# Fitting a Minibinder to the Cleft of Dihydrofolate Reductase

A cleft lined with hydrophobic side chains and exposed backbone groups, and edged with acidic residues, poses a mixed chemical problem: a binder must displace water from it while compensating the polar groups it buries. The target here was dihydrofolate reductase from Bacteroidota, and the binder was a helical protein of 66 residues. All structures and binding outcomes below were predicted by a model, and none was measured in an assay.

Target sequence: MKKVKLYIAMSLNGKIAAADGGVDWLEAIPNPDDSDYGYSNFYDSIDTTVQGHATYKEILSWDIEFPYLSKRNYVFTRDETKRDDRNAMFVSKNPVDFMRDLKLKDGKDIWLIGGGQINTLLLNAGLIDEIQVYVMPIILTEGINLFEALPNETGLHLESSKTYASGAVEMLYTIK

Starting binder: MSLKELVRKLYRRFLRRFAKEAGLSDSDEEKVTEKFKKSPLYEKFKSLAGFLMFQAIESKRAKKNR

In silico complex, binder last:
Amino acid sequence: MKKVKLYIAMSLNGKIAAADGGVDWLEAIPNPDDSDYGYSNFYDSIDTTVQGHATYKEILSWDIEFPYLSKRNYVFTRDETKRDDRNAMFVSKNPVDFMRDLKLKDGKDIWLIGGGQINTLLLNAGLIDEIQVYVMPIILTEGINLFEALPNETGLHLESSKTYASGAVEMLYTIK
Amino acid sequence: MSLKELVRKLYRRFLRRFAKEAGLSDSDEEKVTEKFKKSPLYEKFKSLAGFLMFQAIESKRAKKNR
């Protein structure tokens, strides 16, 4: 069975984005070992991605090759007229039921890319298994939350933690 | 800075580091690039770029939500 995994960096005060909309806040934090913050190992642990349609449109707006072509990619949309394209399959009906069926398949795990509305939908349906978070050594003035709308109060179990030379702290949580 | 510019800046930094560590700082750039792309340092560049690219998705979404 597949696990549904979140993977994210955030400020000490819980912001996953800076006010300017860029990654300059992450680049500004010294990274003496050029650590990828577990990205390579995380990416190798998944064979499937799942994302909202707004997130998909944002990636396409970058005028680059779709970065996750080696994976099976699903895009949740309310637009029933959308057809699969060369990058991804579109899912317009019953996203919770679709995710339950997807989790029963063999293979590697599922990366829940986001955004915050899909994150909350799946959290509240009990369908998120792991959260791999990096708390970065910065406080940001404003930003967005990892979970939008009304996430249910949810208990977490800490599985492991690790510090980085940059001052980042990795925490791996499970939801049980 | 655009995501493309950031990735190019990161690439050049890793390429220069490779050339220095391999003793190829005065070598032909095409030959150095060929060797770099077969090296473990290139794999490290790609994984760090992948992390930054993903985090850029979340950052741009925050700006649009304002």

In the starting model, the binder's third helix lay in the cleft and its first helix ran along the rim. Each step edited the best design so far, called the baseline.

## The cleft and its acidic rim

Step 1 was R13L/R17E/F54L/A62Q. Binder Arg13 and Arg17 had formed salt bridges with target Asp34. Binder Phe54 had rested on the cleft floor against target Tyr7, Ile8, Trp111 and Ile113, and binder Ala62 against target Ile144. With these edits, predicted binding came out far weaker than for the baseline, and the binder could not be placed reliably. Removing both arginines and putting a carboxylate near an aspartate probably hurt, although the smaller side chain on the floor may also have contributed.

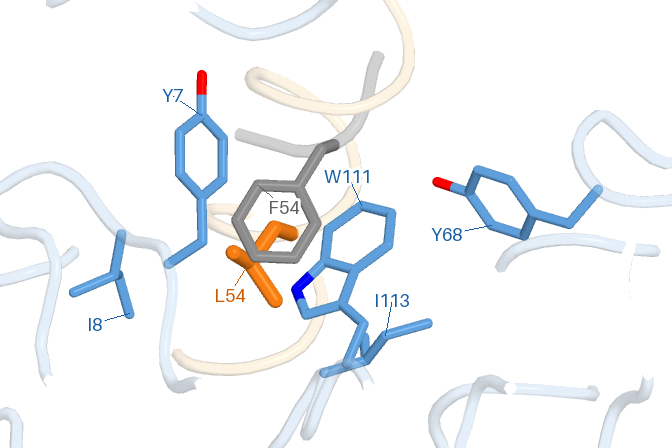
F54L near target Tyr7, Ile8, Trp111 and Ile113, with the old side chain gray, the new one orange and target residues blue. Throughout, dashed lines are the polar contacts of just the one model drawn; a bond that most other predictions lack is treated as absent in the text.

Step 2 was L6F/K60N. Binder Leu6 had touched target Glu27, while binder Lys60 had lain against target Glu58 and shared a backbone hydrogen bond with target Gly21. Under L6F/K60N, predicted affinity moved upward, and the variant became the baseline. Phe6 kept the Glu27 contact, and Asn60 hydrogen-bonded to target Glu58 and the backbone of target Gly22. A short amide may suit this gap by linking its two sides, but neither edit was tested alone.

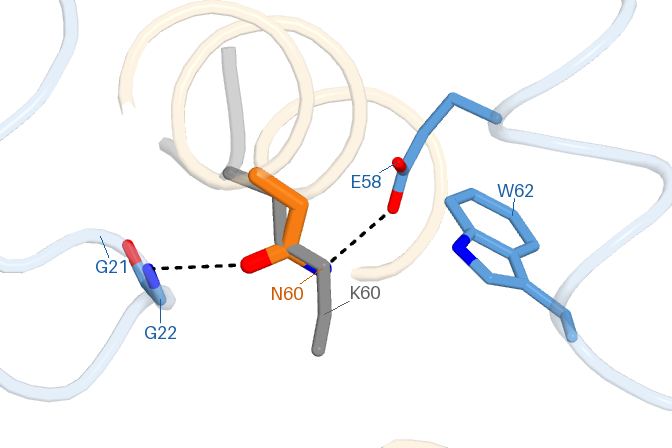
K60N among target Gly21, Gly22, Glu58 and Trp62.

Step 3, F14K/L52D, changed binder Phe14, which had leaned on target Asp34, and binder Leu52, which had met target Leu26. Introducing the pair gave much looser predicted binding, with no dependable pose. A likely cost was stripping water from an aspartate beside a leucine, which offers no hydrogen bond from its side chain in return.

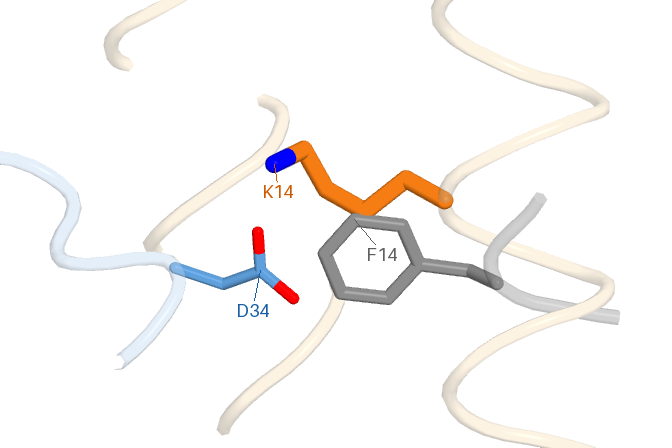
F14K beside target Asp34, with the variant superimposed on the earlier design's pose.

## The walls and interior of the cleft

Step 4 was R13Q/A56K/E58L/K64R. Binder Arg13 and Lys64 had paired with target Asp34 and Glu58, respectively. Binder Ala56 had grazed target Val23, and the binder's own Glu58 had touched target Ile16. For predicted binding, the combination was strongly detrimental. Arg64 and Leu58 preserved the old contacts, but Gln13 had no lasting partner, and Lys56 pressed against target Val23 and Trp62. The lost salt bridge and a charge crowded between hydrophobic groups were both plausible causes.

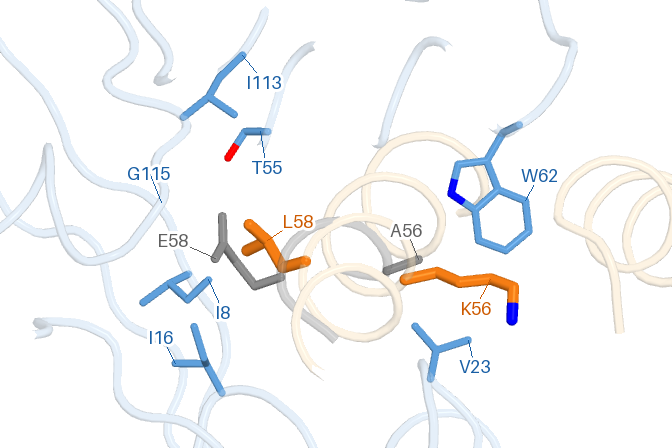
E58L and A56K with target Ile8, Ile16, Val23 and Trp62.

Step 5 was F51Y/Q55R/E58D/R61D. Binder Phe51 had nestled among target Tyr7, Ala9, Leu26, Tyr37 and Tyr39, and binder Gln55 had hydrogen-bonded to the Ala9 backbone. Binder Glu58 had touched target Ile16, and binder Arg61 had formed a salt bridge with target Glu148. With the edits in place, predicted binding fell sharply, and the model found no convincing placement. Arginine may have been too large and too charged for the interior, and Asp61 may have repelled nearby target glutamates.

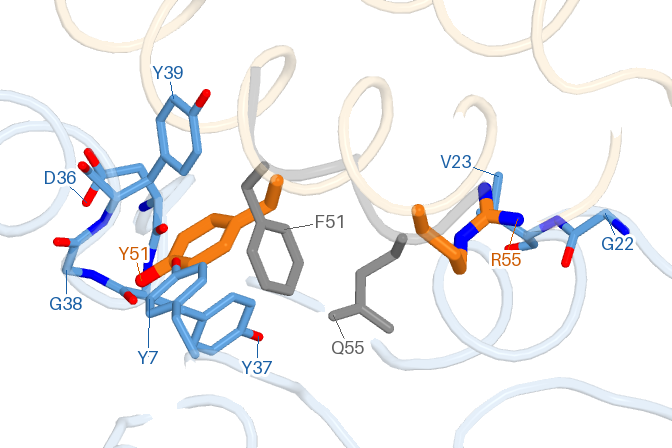
Q55R and F51Y, superimposed on the earlier design's pose, near target Tyr7, Val23, Tyr37 and Tyr39.

Step 6 was K4L/K44A/I57L/N60D. Binder Lys4 had paired with target Asp63, and binder Lys44 had bonded to the backbone of target Asp33. Binder Ile57 had contacted target Thr55, Ile59 and Trp62, while binder Asn60 had linked target Gly22 and Glu58. By the model's reckoning, this variant was a weaker binder than the baseline. Leu57 held its place on the wall, but Leu4 and Ala44 disengaged, and Asp60 brought its negative charge close to target Glu58. The loss therefore seemed to lie mainly in polar interactions.

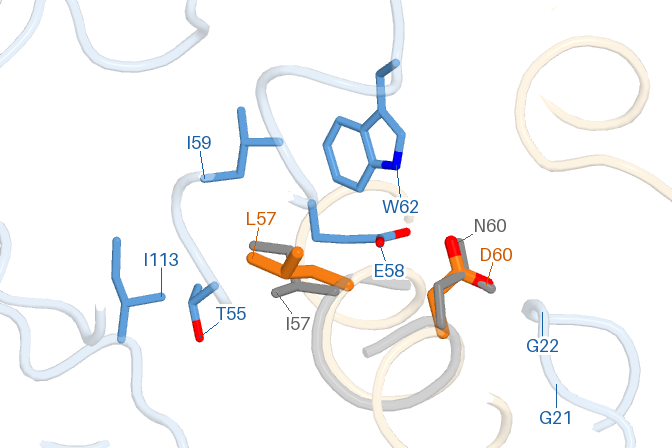
I57L and N60D near target Gly22, Thr55, Glu58, Ile59 and Trp62.

Step 7, L48Y/Q55L, replaced binder Leu48, which had rested on target Asp34 and Asp36, and binder Gln55, the partner of target Ala9. Computed binding came out far weaker than for the baseline. Tyr48 gained a hydrogen bond to target Asn31. Leu55 touched target Ala9 and Trp25 but could not bond to the backbone, and binder Ser59 lost its hold on target Gly22. Burying a backbone group without a partner may have cost more than the new contacts returned.

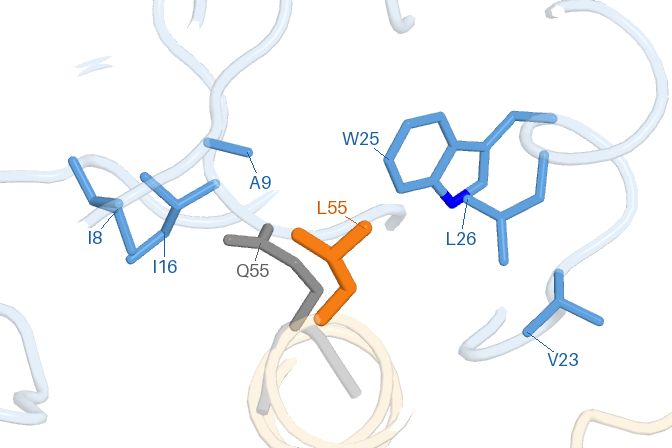
Q55L among target Ala9, Ile16, Trp25 and Leu26.

## The flanking loops

Step 8 was K44V/S59H. Binder Lys44 had engaged target Asp33 and Asp34, and binder Ser59 had fitted against target Gly21 and Gly22, bonding to the latter's backbone. Under these edits, predicted affinity moved steeply downward. Val44 only brushed Asp34, whereas His59 spread along the target loop from Ala17 to Gly22 and added backbone hydrogen bonds. Those gains did not explain the result; crowding of the loop or loss of the lysine might have.

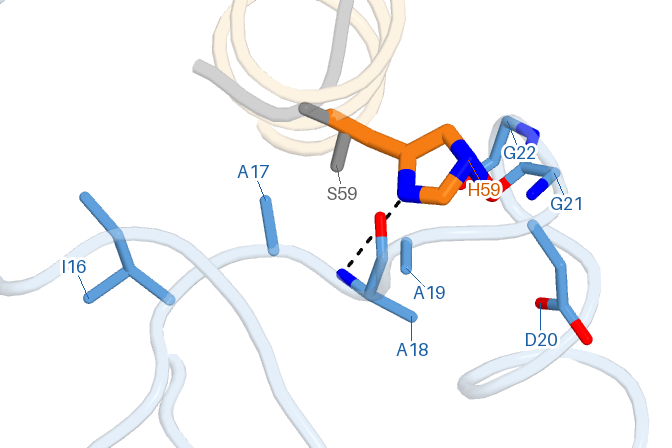
S59H beside the target loop from Ile16 to Gly22.

Step 9, K44Y/G50Y, again replaced the lysine that met target Asp33 and Asp34, together with binder Gly50, which had skimmed target Tyr39. Introducing the tyrosines gave far looser modelled binding and left the pose uncertain. There may have been no room for a ring where glycine had sat, though the lysine was lost at the same time.

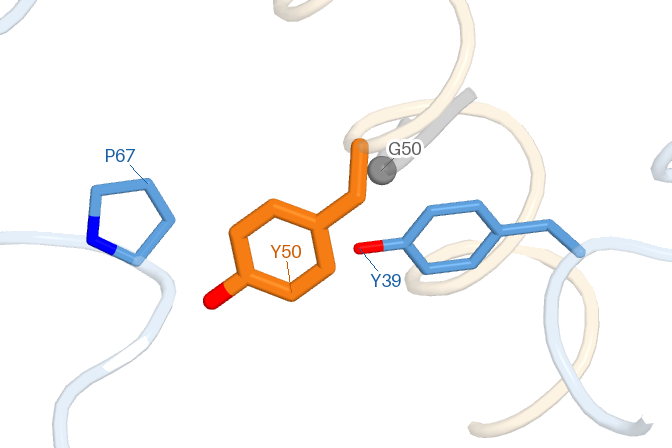
G50Y near target Tyr39 and Pro67.

## The floor and the adjoining wall

Step 10 was L3I/F54Y. Binder Leu3 had touched target Trp62, and binder Phe54 had occupied the floor beside target Tyr7, Ile8, Trp111 and Ile113. With L3I/F54Y in place, predicted binding rose, and both edits joined the baseline. Ile3 kept the same partner. Tyr54 retained the ring's packing and added hydrogen bonds to the backbones of target Tyr7 and Ile113. A hydroxyl satisfying buried backbone groups was a reasonable explanation, although its effect was not isolated.

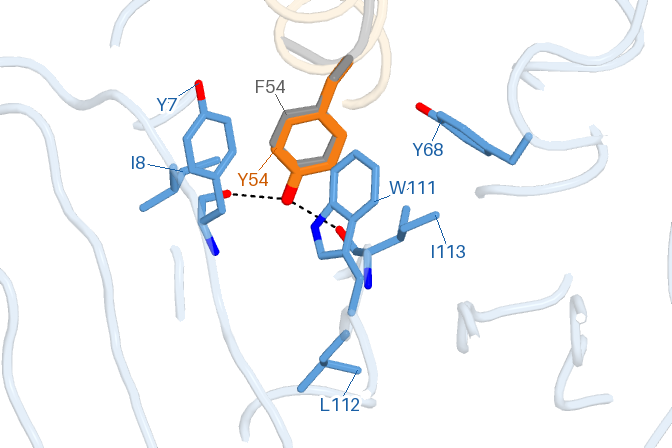
F54Y among target Tyr7, Ile8, Trp111 and Ile113.

Step 11 was E58W/N65R. Binder Glu58 had touched target Ile16 and hydrogen-bonded to target Thr55, while binder Asn65 had lacked a regular partner. By the model's reckoning, the variant was about as good a binder as the baseline, which was retained. Trp58 reached target Ile8, Ile16, Gly114 to Gly116, Ile144 and Leu146, and Arg65 grazed Ile144. The broader packing may have been offset by the lost hydrogen bond and by contacts lost at binder Leu52, Ala56 and Ile57.

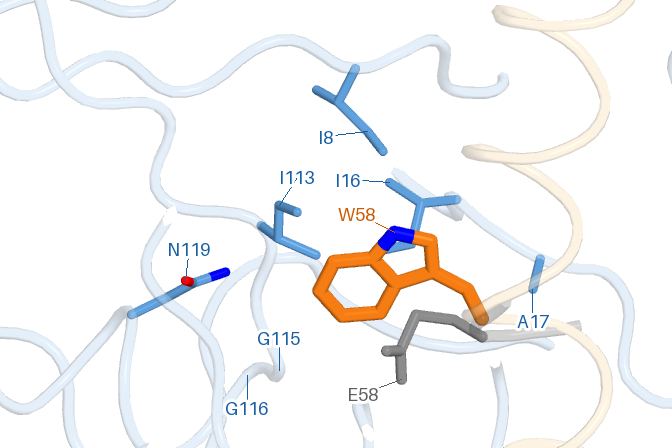
E58W near target Ile8, Ile16, Gly115 and Gly116.

Step 12 was K4N/R61Q. Binder Lys4 had formed a salt bridge with target Asp63, and binder Arg61 had lain along target Ala54 and Glu58. As far as predicted binding went, the pair was detrimental. Asn4 bonded instead to the backbone of target Trp62, and Gln61 made no persistent contact. Reduced packing and less positive charge facing an acidic surface could each have contributed.

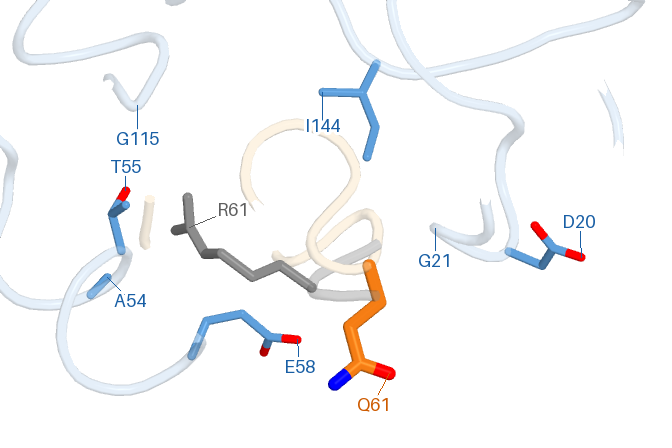
R61Q near target Ala54, Thr55 and Glu58.

Step 13 was I3L/K44V/M53S/R61V. Binder Ile3 and Met53 had both touched target Trp62, binder Lys44 had held target Asp33 and Asp34, and binder Arg61 had met target Ala54 and Glu58. Predicted binding came out much weaker than for the baseline. Leu3 kept its contact and Val61 sat against target Ala54, Thr55 and Glu58, but Val44 and Ser53 scarcely reached their former partners. These last two shortened side chains were the likelier liabilities.

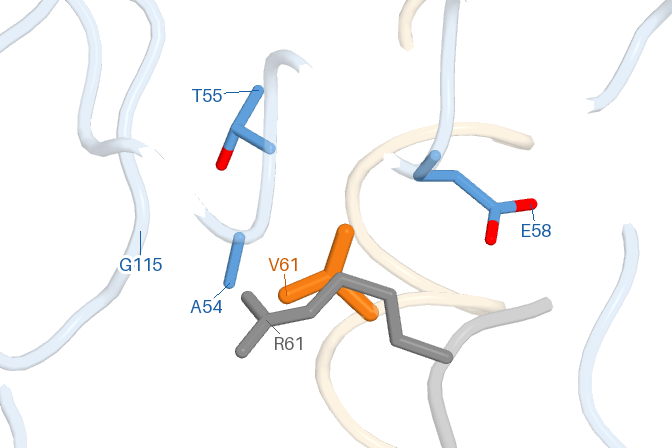
R61V beside target Ala54, Thr55, Glu58 and Gly115.

Step 14 was F51M/K64E. Binder Phe51 had filled the tyrosine-lined pocket beside target Ala9, and binder Lys64 had bonded to target Glu58 and Ser61. Under F51M/K64E, computed affinity moved far downward. Met51 stayed in the pocket but no longer reached Ala9, and Glu64 found no stable partner. A flexible chain probably filled the pocket less well than a ring, and the charge reversal removed a salt bridge.

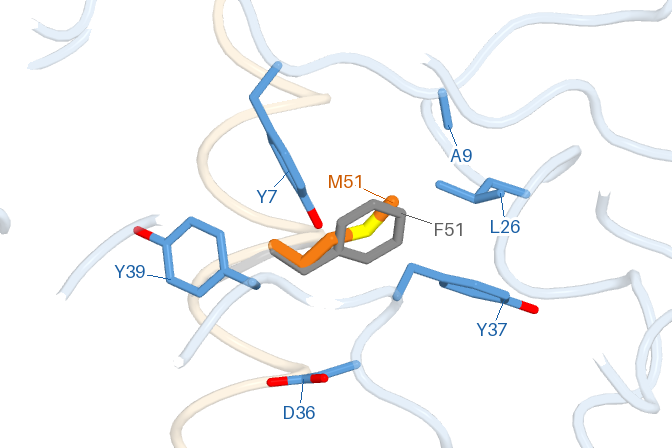
F51M among target Tyr7, Ala9, Leu26, Tyr37 and Tyr39.

Step 15 was S47G/E58W/R61L/N65R. Binder Ser47 had hydrogen-bonded to target Asp36, binder Glu58 had met target Ile16 and Thr55, binder Arg61 had lain on target Ala54 and Glu58, and binder Asn65 had been unengaged. Introducing these edits gave tighter predicted binding, and all were kept. Gly47 gave up the hydrogen bond, and Trp58 packed as in step 11. Leu61 covered target Ala54, Thr55 and Glu58, while Arg65 now formed a salt bridge with target Glu148. Because E58W/N65R alone had been neutral, the gain required S47G, R61L or both. Perhaps removing Arg61 let Arg65 approach Glu148.

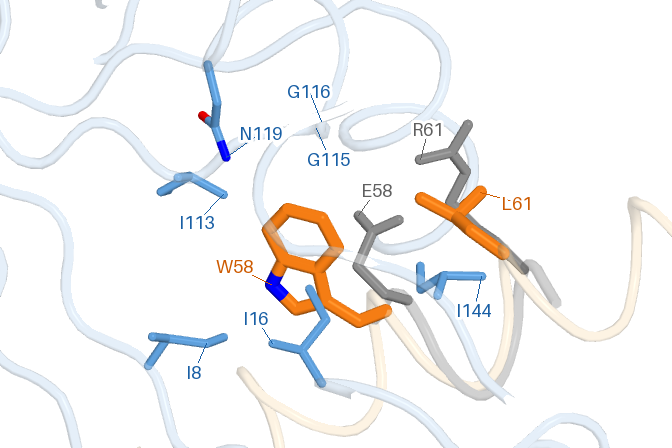
E58W and R61L with target Ile8, Ile16, Gly115, Gly116 and Ile144.

## The interface as a whole

The best design came from step 15 and carried L3I/L6F/S47G/F54Y/E58W/K60N/R61L/N65R. It was predicted to bind far better than the starting binder, and its interface was modelled with confidence.

Final binder: MSIKEFVRKLYRRFLRRFAKEAGLSDSDEEKVTEKFKKSPLYEKFKGLAGFLMYQAIWSNLAKKRR

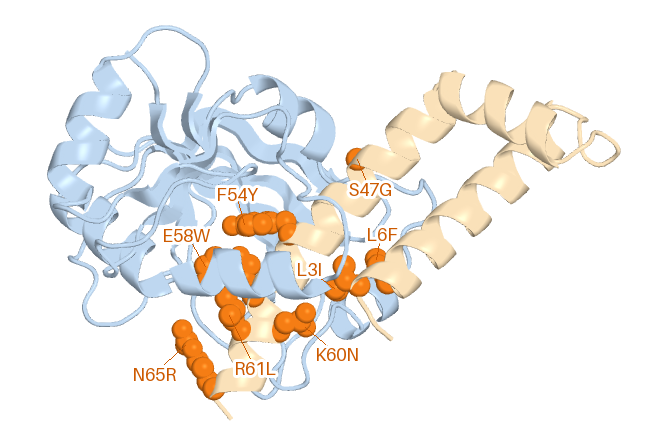
The final complex, with the target pale blue, the binder pale orange and side chains that differ from the start shown as orange spheres.

Since every step combined edits, the preferences at single positions remained inferences. Inside the cleft, the predictions favored aromatic packing together with neutral partners for the target backbone: on the binder, Phe51 in the tyrosine-lined pocket, Tyr54 on the floor and Gln55 facing target Ala9. Binder Trp58 fitted, but accompanied a gain only with further edits. Along the walls they favored hydrophobic side chains at binder positions 52, 53 and 57, accepted leucine at 61, and preferred small residues at 50, 56 and 59 and an amide at 60.

At the acidic rim, the predictions favored positive charge at binder positions 4, 13, 17, 44 and 64, with arginine at 65 able to reach target Glu148. They disfavored designs that stripped those charges, set carboxylates beside target acids, buried charge against hydrophobic walls or put bulky groups in the small positions, even when new contacts formed.